# Minibinder variants against a bacterial HEPN domain-containing protein

The target is a HEPN domain-containing protein from Bacteria.

Target sequence: MNKTELEQLAEIRLKEAEILLKANCHHGAYYLAGYALEFTLKACIAKQIKAFDFPDKKLANDSYTHDLTKLFITAGLKQELTEHEKQNEDFKLNWAVASKWSEESRYENSIGEQEANNLYNAITDNSSGILPWLKKYL

Starting binder: SESASEFIEQAIERFEDGEIPEDFLESFILEIVKNRDFSPEEADNVILFLEDAVMEFELKRFFGEQ

This is the structural model for those sequences.
Amino acid sequence: MNKTELEQLAEIRLKEAEILLKANCHHGAYYLAGYALEFTLKACIAKQIKAFDFPDKKLANDSYTHDLTKLFITAGLKQELTEHEKQNEDFKLNWAVASKWSEESRYENSIGEQEANNLYNAITDNSSGILPWLKKYL
Amino acid sequence: SESASEFIEQAIERFEDGEIPEDFLESFILEIVKNRDFSPEEADNVILFLEDAVMEFELKRFFGEQ
């Protein structure tokens, strides 16, 4: 799976999450919104593989995770993330929301409307969302 | 429910055939949310299961066949 496929998956996960929010399927929407950010981070990692022209098995193995913070580190974007948090307080708050996302959230029946909308907005907000900012590094 | 199980089986069969469109889940999500036989909780459970299956399939393709 290449960078372009990962980017397309991320856009589709967001569309699916929005559909689920409108249908009051808040838990599924929360779960898929987090995957949109995960796939975008994996697309950033896939760009690095092309840039080096040499597959790195450690890099590929480190990409096999659902931990968004680890994916930012693996993508080499941790410094950029930290610097943007200093520049944009709303972005910092949005990352605090998004970084709590875990694949294990599918086992939490307490995820409701507020949690799902908060995550979706933290990821997608046009001025301070994680995803519009992250797309600059694709 | 048996109709939820049938959706899951059809989705898995398509994954195992390879070449699955990136918007595959979207079409199933739209069918599931429009189906009045699914409660929102049932729809959530089916979507969560399908997303796990899609993610596992795509990660295997990314890292090579194991």

All structures here are predicted, and every binding outcome is computed from them rather than measured.

## Binder helices 2 and 3

The first variant changes the binder by p.Leu25Tyr + p.Glu58Asp + p.Leu59Ala, in helices 2 and 3. The parent, meaning the best design so far, cannot be placed reliably on the target, so the old residues have no known partners. Judged against it, the variant confers diminished predicted binding. It cannot be placed either, so contacts offer no explanation.

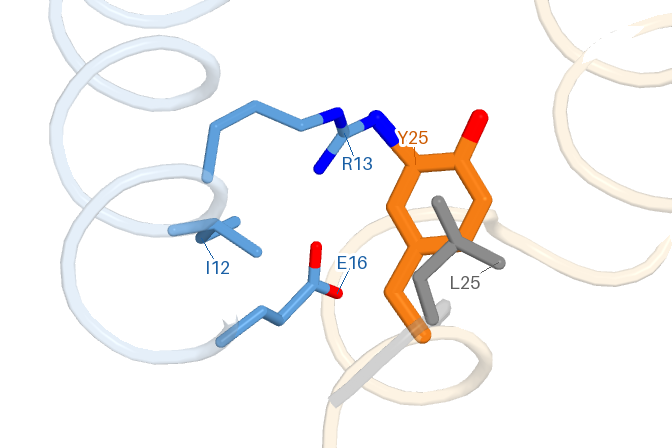
The p.Leu25Tyr site near target Ile12, Arg13 and Glu16, with the old side chain gray, the new one orange and target residues blue. Only one of the repeated predictions is pictured each time, with dashes for its possible hydrogen bonds; some don't hold up in repeat predictions, and the text doesn't count them.

With p.Leu30Gln + p.Leu48Val + p.Asp52Ser, helix 2 gains a polar group and helix 3 gets shorter side chains, all at sites without established contacts. The computed outcome for engagement of the target is a loss. The binding mode stays uncertain.

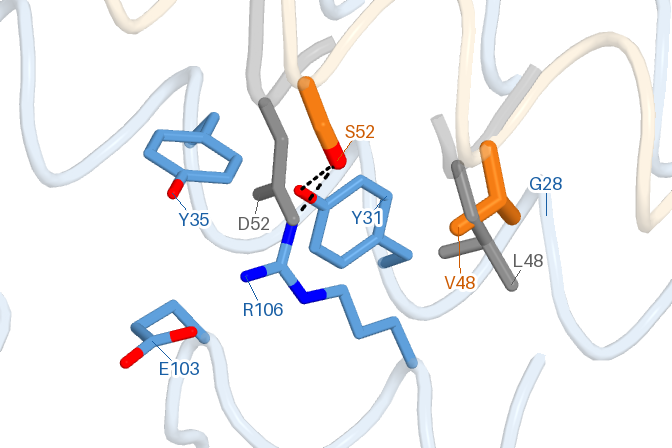
The p.Leu48Val + p.Asp52Ser sites with target Tyr31, Tyr35, Glu103 and Arg106.

Next, p.Glu22Ile + p.Glu26Ile + p.Glu58Lys replaces glutamates of unknown role in the loop before helix 2, in helix 2 and in helix 3. Our model suggests that this hinders recognition of the target. Making the binder less acidic in this way yields no dependable placement.

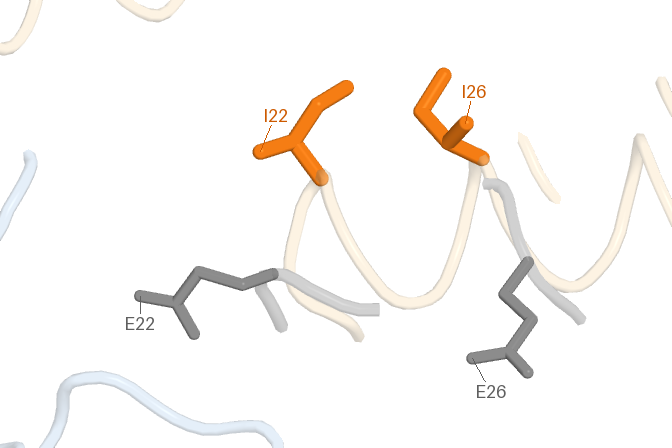
The p.Glu22Ile + p.Glu26Ile sites, with the old binder laid onto the new pose and no target residue close enough to draw.

The changes p.Asp44Tyr + p.Glu51Asp + p.Glu58Val alter acidic residues along helix 3, none with a known partner. They leave a weaker predicted binder, again with no interface to interpret.

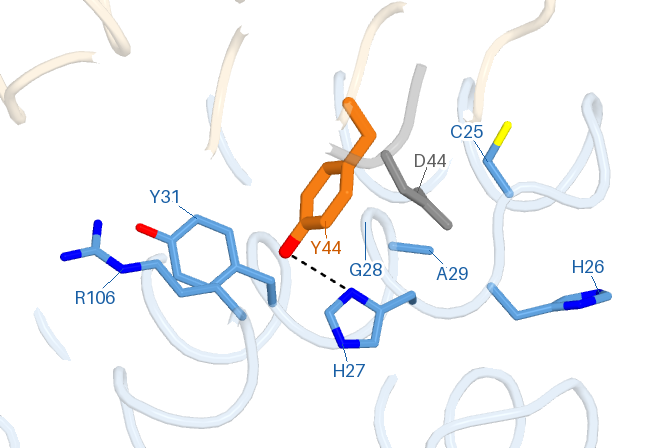
The p.Asp44Tyr site with target Cys25, His26, His27 and Gly28.

At the C-terminal end of helix 3, p.Arg61Trp + p.Phe63Ile adds one aromatic side chain and removes another, at positions whose contacts are undefined. Binding drops, per the model, and the complex remains unresolved.

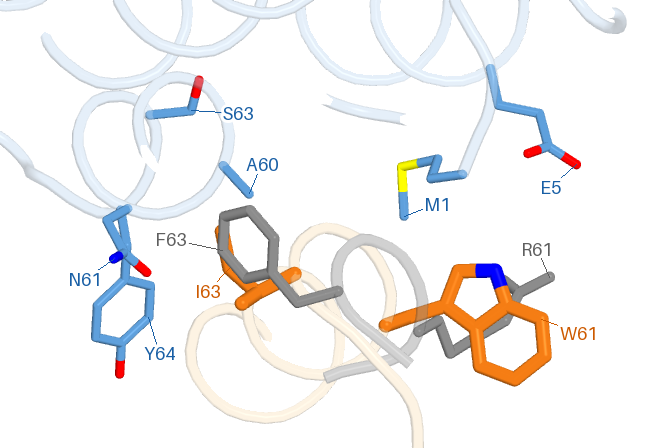
The p.Arg61Trp + p.Phe63Ile sites with target Met1, Glu5, Ser63 and Tyr64.

The set p.Asp23Asn + p.Leu25Ser + p.Glu26Pro + p.Val33Leu alters helix 2 and the preceding loop, likewise without assigned partners. Relative to the parent, it confers diminished modelled binding. Serine and proline can destabilize a helix, but no trustworthy structure supports that explanation here.

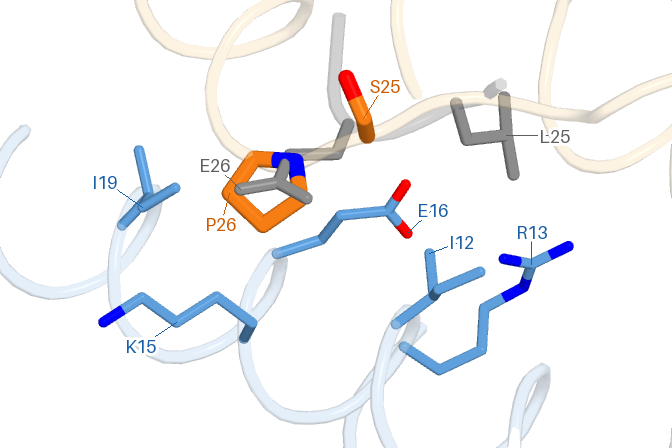
The p.Leu25Ser + p.Glu26Pro sites with target Ile12, Lys15, Glu16 and Ile19.

In p.Leu30Ile + p.Asp44Leu + p.Val54Thr, helix 2 exchanges one aliphatic residue for another, while helix 3 loses a charge and gains a hydroxyl. What the old residues touch is unknown. The predicted result is a loss of engagement, with the binder's position still in doubt.

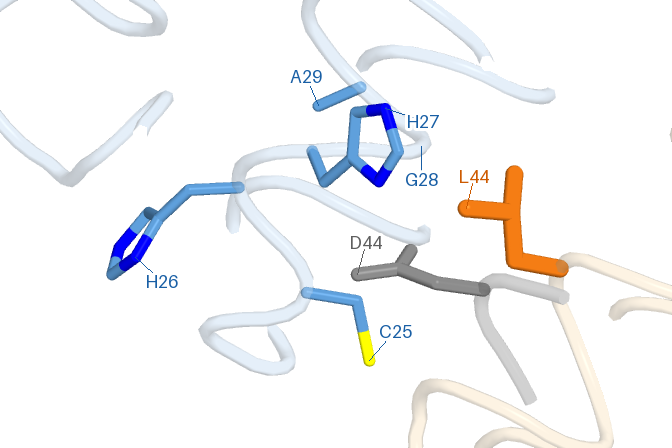
The p.Asp44Leu site with target Cys25, His26, His27 and Gly28.

The pair p.Pro40Val + p.Leu59Tyr changes opposite ends of helix 3, where the parent has no defined contacts. Our model suggests that it enhances recognition, and this variant becomes the parent.

An interface can now be read. Binder Val40 packs against target Asn24. Binder Tyr59 hydrogen bonds to target Glu38, Lys42 and the Thr65 backbone, and rests against Tyr64 and His66. A ring tipped with a hydroxyl plausibly anchors this partly polar pocket as leucine could not, although Val40 may share the credit.

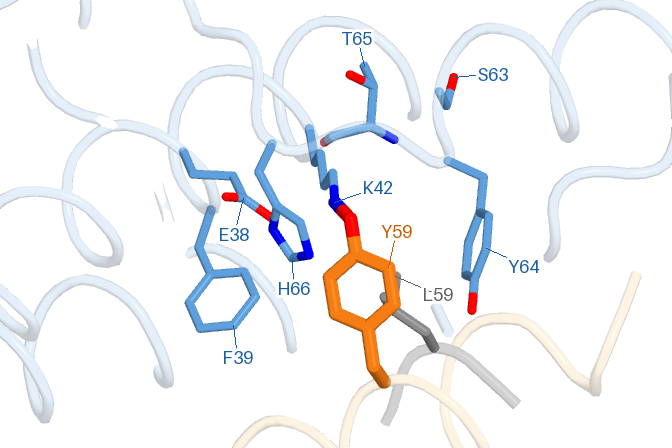
The p.Leu59Tyr site with target Glu38, Lys42, Tyr64, Thr65 and His66.

## The surface around target Leu20, Tyr31 and Tyr64

In p.Val33Met + p.Glu51Lys + p.Phe63Tyr, the outgoing Val33 touches target Ala23, Glu51 lies against target Gly28, Tyr31 and Leu32, and Phe63 meets target Tyr64. The changes leave a weaker predicted binder, with no reliable placement. A long, charged lysine may fit poorly on the largely nonpolar patch at target Tyr31, but the other changes could contribute.

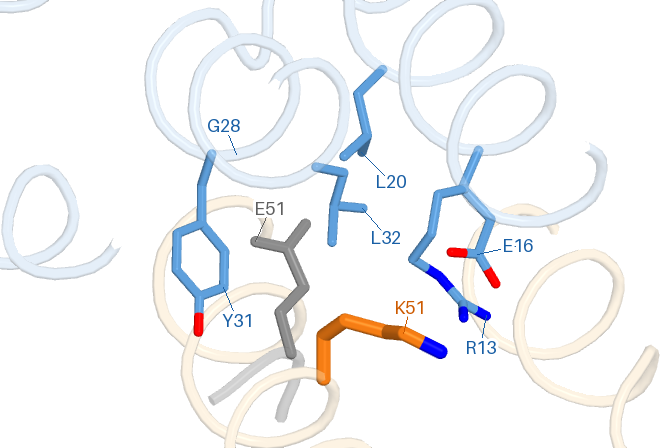
The p.Glu51Lys site with target Leu20, Gly28, Tyr31 and Leu32.

The changes p.Ile29Asn + p.Phe63Trp replace a helix 2 residue that packs against target Glu16 and Leu20, and the ring beside target Tyr64. Modelled binding drops, and the binding mode becomes uncertain. Asparagine probably covers target Leu20 poorly, and tryptophan may be too bulky for its site.

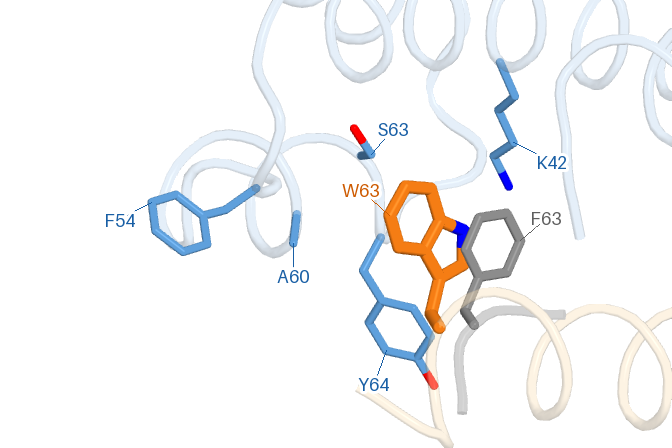
The p.Phe63Trp site with target Lys42, Phe54, Ser63 and Tyr64.

With p.Ile47Val + p.Glu51Ala, the middle of helix 3 is trimmed where Ile47 meets target Leu20 and Glu51 meets target Gly28, Tyr31 and Leu32. Judged against the parent, the pair confers greatly improved predicted binding and is carried forward.

Binder Val47 retains target Leu20, and Ala51 touches target Tyr31. Elsewhere, binder Glu22 and Glu26 lose contact with target Ile12 and Ile19, respectively. The likely benefit is a closer fit without a partly buried charge, which would also suit the losses with aspartate and lysine at 51. Neither change is tested alone.

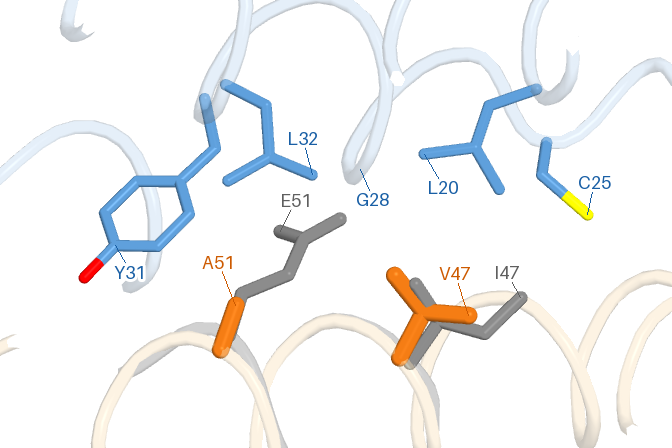
The p.Ile47Val + p.Glu51Ala sites with target Leu20, Gly28, Tyr31 and Leu32.

## Contacts near target Arg13 and Glu16

Next comes p.Leu25Arg + p.Glu58Phe + p.Tyr59Lys. Binder Leu25 packs against target Glu16 and Leu32, while Glu58 only grazes target Met1, Leu9, Arg13 and Phe39. Binder Tyr59 hydrogen bonds to target Glu38, Lys42 and His66 and leans on Tyr64. The computed outcome is a large loss, and the binder can no longer be placed with confidence. Lysine probably cannot replace the tyrosine's ring and hydroxyl, and arginine puts a charge at a packing site.

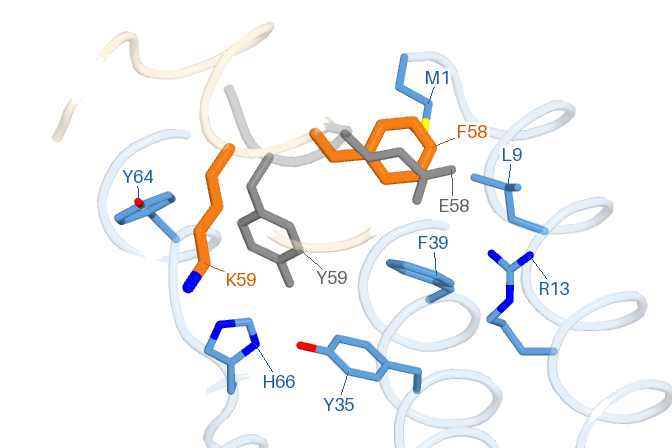
The p.Glu58Phe + p.Tyr59Lys sites, laid onto the parent's pose, with target Leu9, Phe39, Tyr64 and His66.

The pair p.Leu25Tyr + p.Val47Ile enlarges the binder residue touching target Glu16 and Leu32, and restores the original residue opposite target Leu20. Our model suggests that this strongly hinders recognition.

Binder Tyr25 now meets target Arg13 and Glu16 but misses Leu32, and binder Glu26 loses target Glu16. Binder Ile47 still touches target Leu20. The ring may be too large for the leucine's niche, though extra bulk at 47 could also matter.

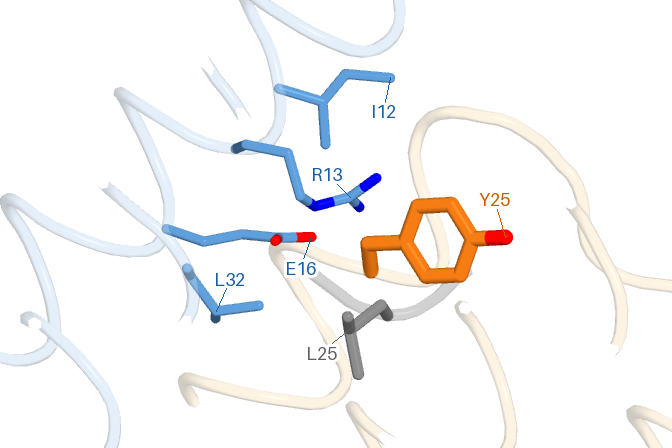
The p.Leu25Tyr site with target Ile12, Arg13, Glu16 and Leu32.

In p.Ile29Lys + p.Arg61Lys, lysines replace Ile29, which packs against target Glu16 and Leu20, and Arg61, which just brushes target Glu5. This leaves a much weaker predicted binder with no dependable pose. Taken with the asparagine variant, it suggests that binder position 29 needs a nonpolar side chain, despite the nearby target acid.

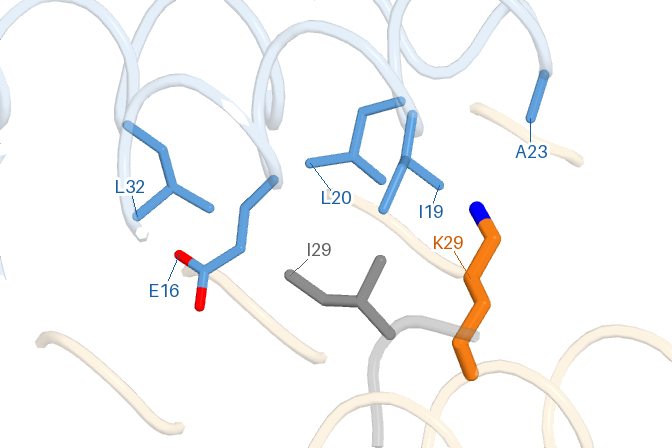
The p.Ile29Lys site, laid onto the parent's pose, with target Glu16, Ile19, Leu20 and Leu32.

## The rim of the interface

The set p.Glu22Asp + p.Leu48Val + p.Phe63Tyr touches separate edges. Binder Glu22 lies against target Gln8 and Leu9, Leu48 against target His27, Gly28, Tyr31 and Arg106, and Phe63 against target Tyr64. Binding rises, per the model, and all these changes are kept.

Binder Asp22 retains target Leu9, and Val48 retains target His27 and Arg106. Binder Tyr63 stays on target Tyr64 and adds hydrogen bonds to target Lys42 and Ser63, while binder Asp44 gains one to the target His26 backbone. These polar contacts may explain the gain. Both Val48 and Tyr63 appeared in earlier losing variants, so their value probably depends on the accompanying residues.

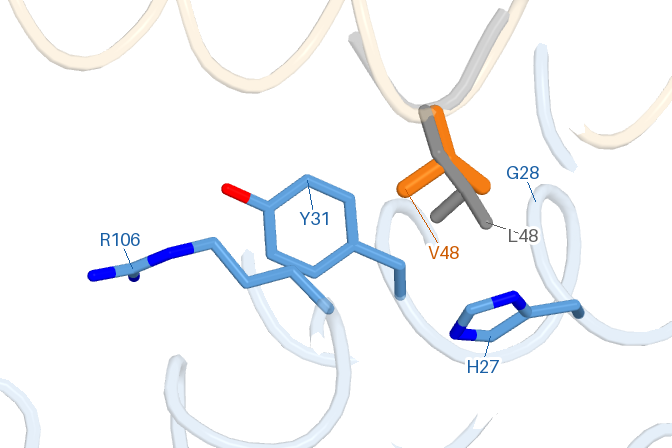
The p.Leu48Val site with target His27, Gly28, Tyr31 and Arg106.

In p.Glu26Leu + p.Leu30Ala + p.Val46Ala + p.Phe62Leu, the outgoing Glu26 forms a salt bridge with target Lys15 and contacts Glu16. Binder Leu30 touches target Ile19, Val46 has no consistent partner, and Phe62 meets target Met1 and Leu6. Compared with the parent, the variant confers improved predicted binding and replaces it.

Binder Leu26 packs along target Lys15 and Glu16, keeping its backbone hydrogen bond to the latter. Neither alanine makes a lasting contact. Binder Leu62 meets target Glu5 and Leu6, and Tyr63 now reaches target Met1. The salt bridge is evidently dispensable in this combination, perhaps because leucine covers the nonpolar stems of the charged residues and removes an acid from beside target Glu16.

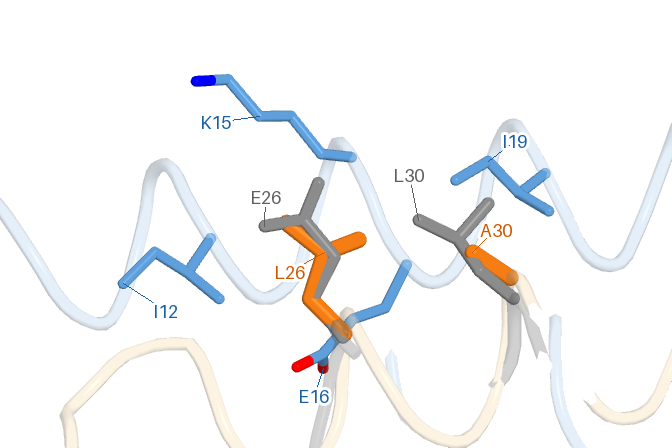
The p.Glu26Leu + p.Leu30Ala sites with target Ile12, Lys15, Glu16 and Ile19.

## The target helix from Leu9 to Leu20

The changes p.Glu9Gln + p.Leu25Phe + p.Val54Tyr span the binder's helices. Of the old residues, only Leu25 has steady partners, target Glu16 and Leu32. The predicted outcome for engagement is a loss.

Binder Phe25 keeps both partners, Gln9 has none, and Tyr54 skims target Arg13. Binder Leu62 gains target Leu9, but Met55 loses target Phe39. As with tyrosine, a ring at 25 may disturb the fit, although the contacts do not settle the cause.

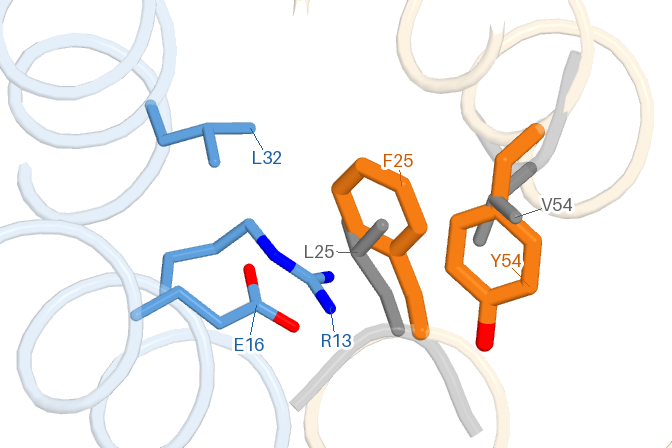
The p.Leu25Phe + p.Val54Tyr sites with target Arg13, Glu16 and Leu32.

With p.Asp17Asn + p.Ile29Val + p.Glu58Leu, the outgoing Asp17 in helix 1 has no regular contact, and Ile29 packs against target Glu16, Ile19 and Leu20. Binder Glu58 touches target Leu9 and forms a salt bridge with Arg13. Our model suggests that the set enhances recognition, making it the new parent.

Binder Asn17 stays clear of the target, Val29 keeps the isoleucine's partners, and Leu58 retains target Leu9 without the salt bridge. Binder Leu26 gains target Ile12, and Val33 gains target Ile19. Binder Tyr59 hydrogen bonds to the target Thr65 backbone but leaves Phe39. The smaller valine may let helix 2 settle closer, and leucine suits target Leu9. Nonpolar character at 58 is no guarantee, since valine and phenylalanine there belonged to losing variants.

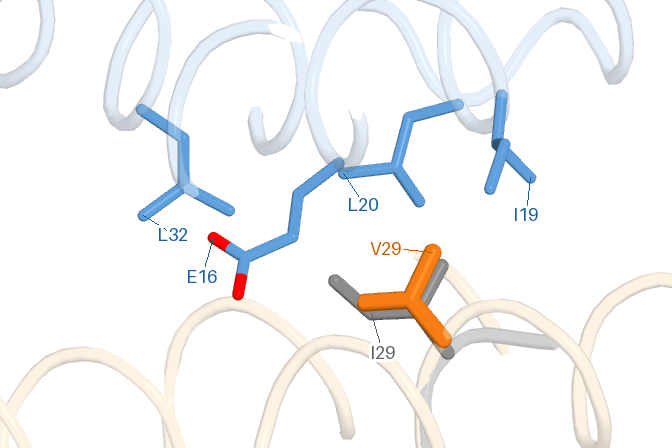
The p.Ile29Val site with target Glu16, Ile19, Leu20 and Leu32.

The set p.Ala53Val + p.Val54Tyr + p.Glu56Asp alters helix 3 residues with no persistent target contacts. It leaves a predicted binder about as good as the parent, which is retained.

Binder Val53 and Asp56 remain unengaged, Tyr54 only grazes target Leu9 and Arg13, and Leu58 picks up target Phe39. These sites seem peripheral. Tolerance of Tyr54 here also points tentatively to Phe25 as the cause of the earlier loss.

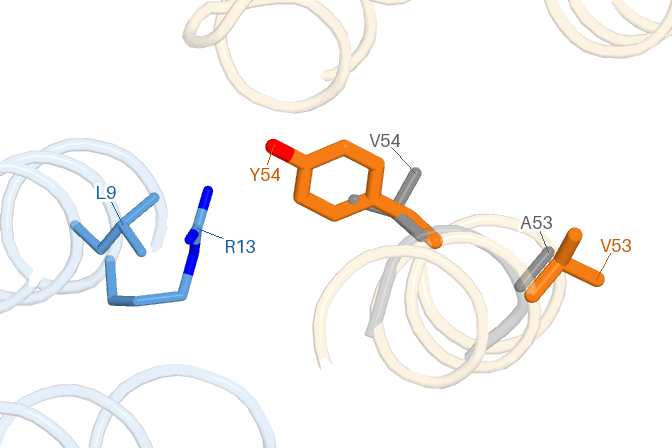
The p.Ala53Val + p.Val54Tyr sites with target Leu9 and Arg13.

## The resulting design

The best design is the variant that adds p.Asp17Asn + p.Ile29Val + p.Glu58Leu to the earlier retained changes. It has a confidently modelled interface and far better predicted binding than the start.

Final binder: SESASEFIEQAIERFENGEIPDDFLLSFVAEIVKNRDFSVEEADNAVVFLADAVMEFLYKRLYGEQ

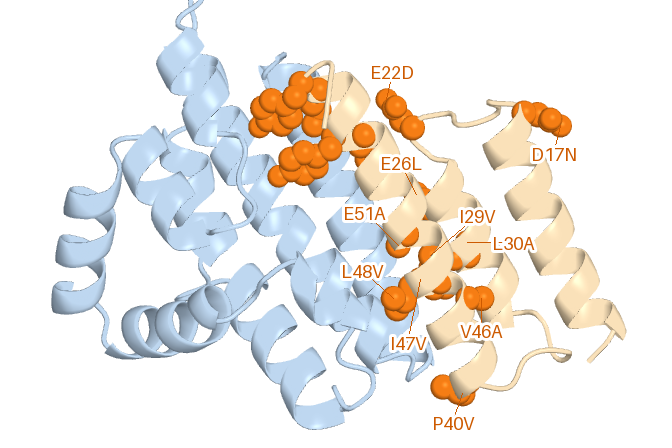
The whole final complex, with the target pale blue, the binder pale orange and side chains that differ from the start as orange spheres.

## What the target wants

The predictions favor a two-helix binding face with compact nonpolar residues in the middle and polar contacts toward the ends. Because changes come in groups, individual preferences are inferences.

On binder helix 2, they favor leucine at 25 and 26 and valine at 29 and 33, covering target Ile12, Glu16, Ile19, Leu20, Ala23 and Leu32. On helix 3, small Val47 and Ala51 fit against target Leu20, Tyr31 and Leu32, with Val40 and Val48 beside target Asn24 and His27, respectively. Binder Met55 packs on target Arg13, Tyr35 and Phe39, while Leu58 and Leu62 cover target Leu9 and Leu6.

Tyrosine is favored at binder position 59, for hydrogen bonds to target Glu38, Lys42 and His66, and at 63, against target Ser63 and Tyr64. The unchanged binder Asp44 hydrogen bonds to the target backbone from His26 to Gly28, while Asp52 and Arg61 form salt bridges with target Arg106 and Glu5, respectively.

The predictions disfavor rings or arginine at binder position 25, polar or charged residues at 29, charge at 51, and removal of Tyr59. Salt bridges from 26 and 58 appear expendable when leucine supplies packing instead.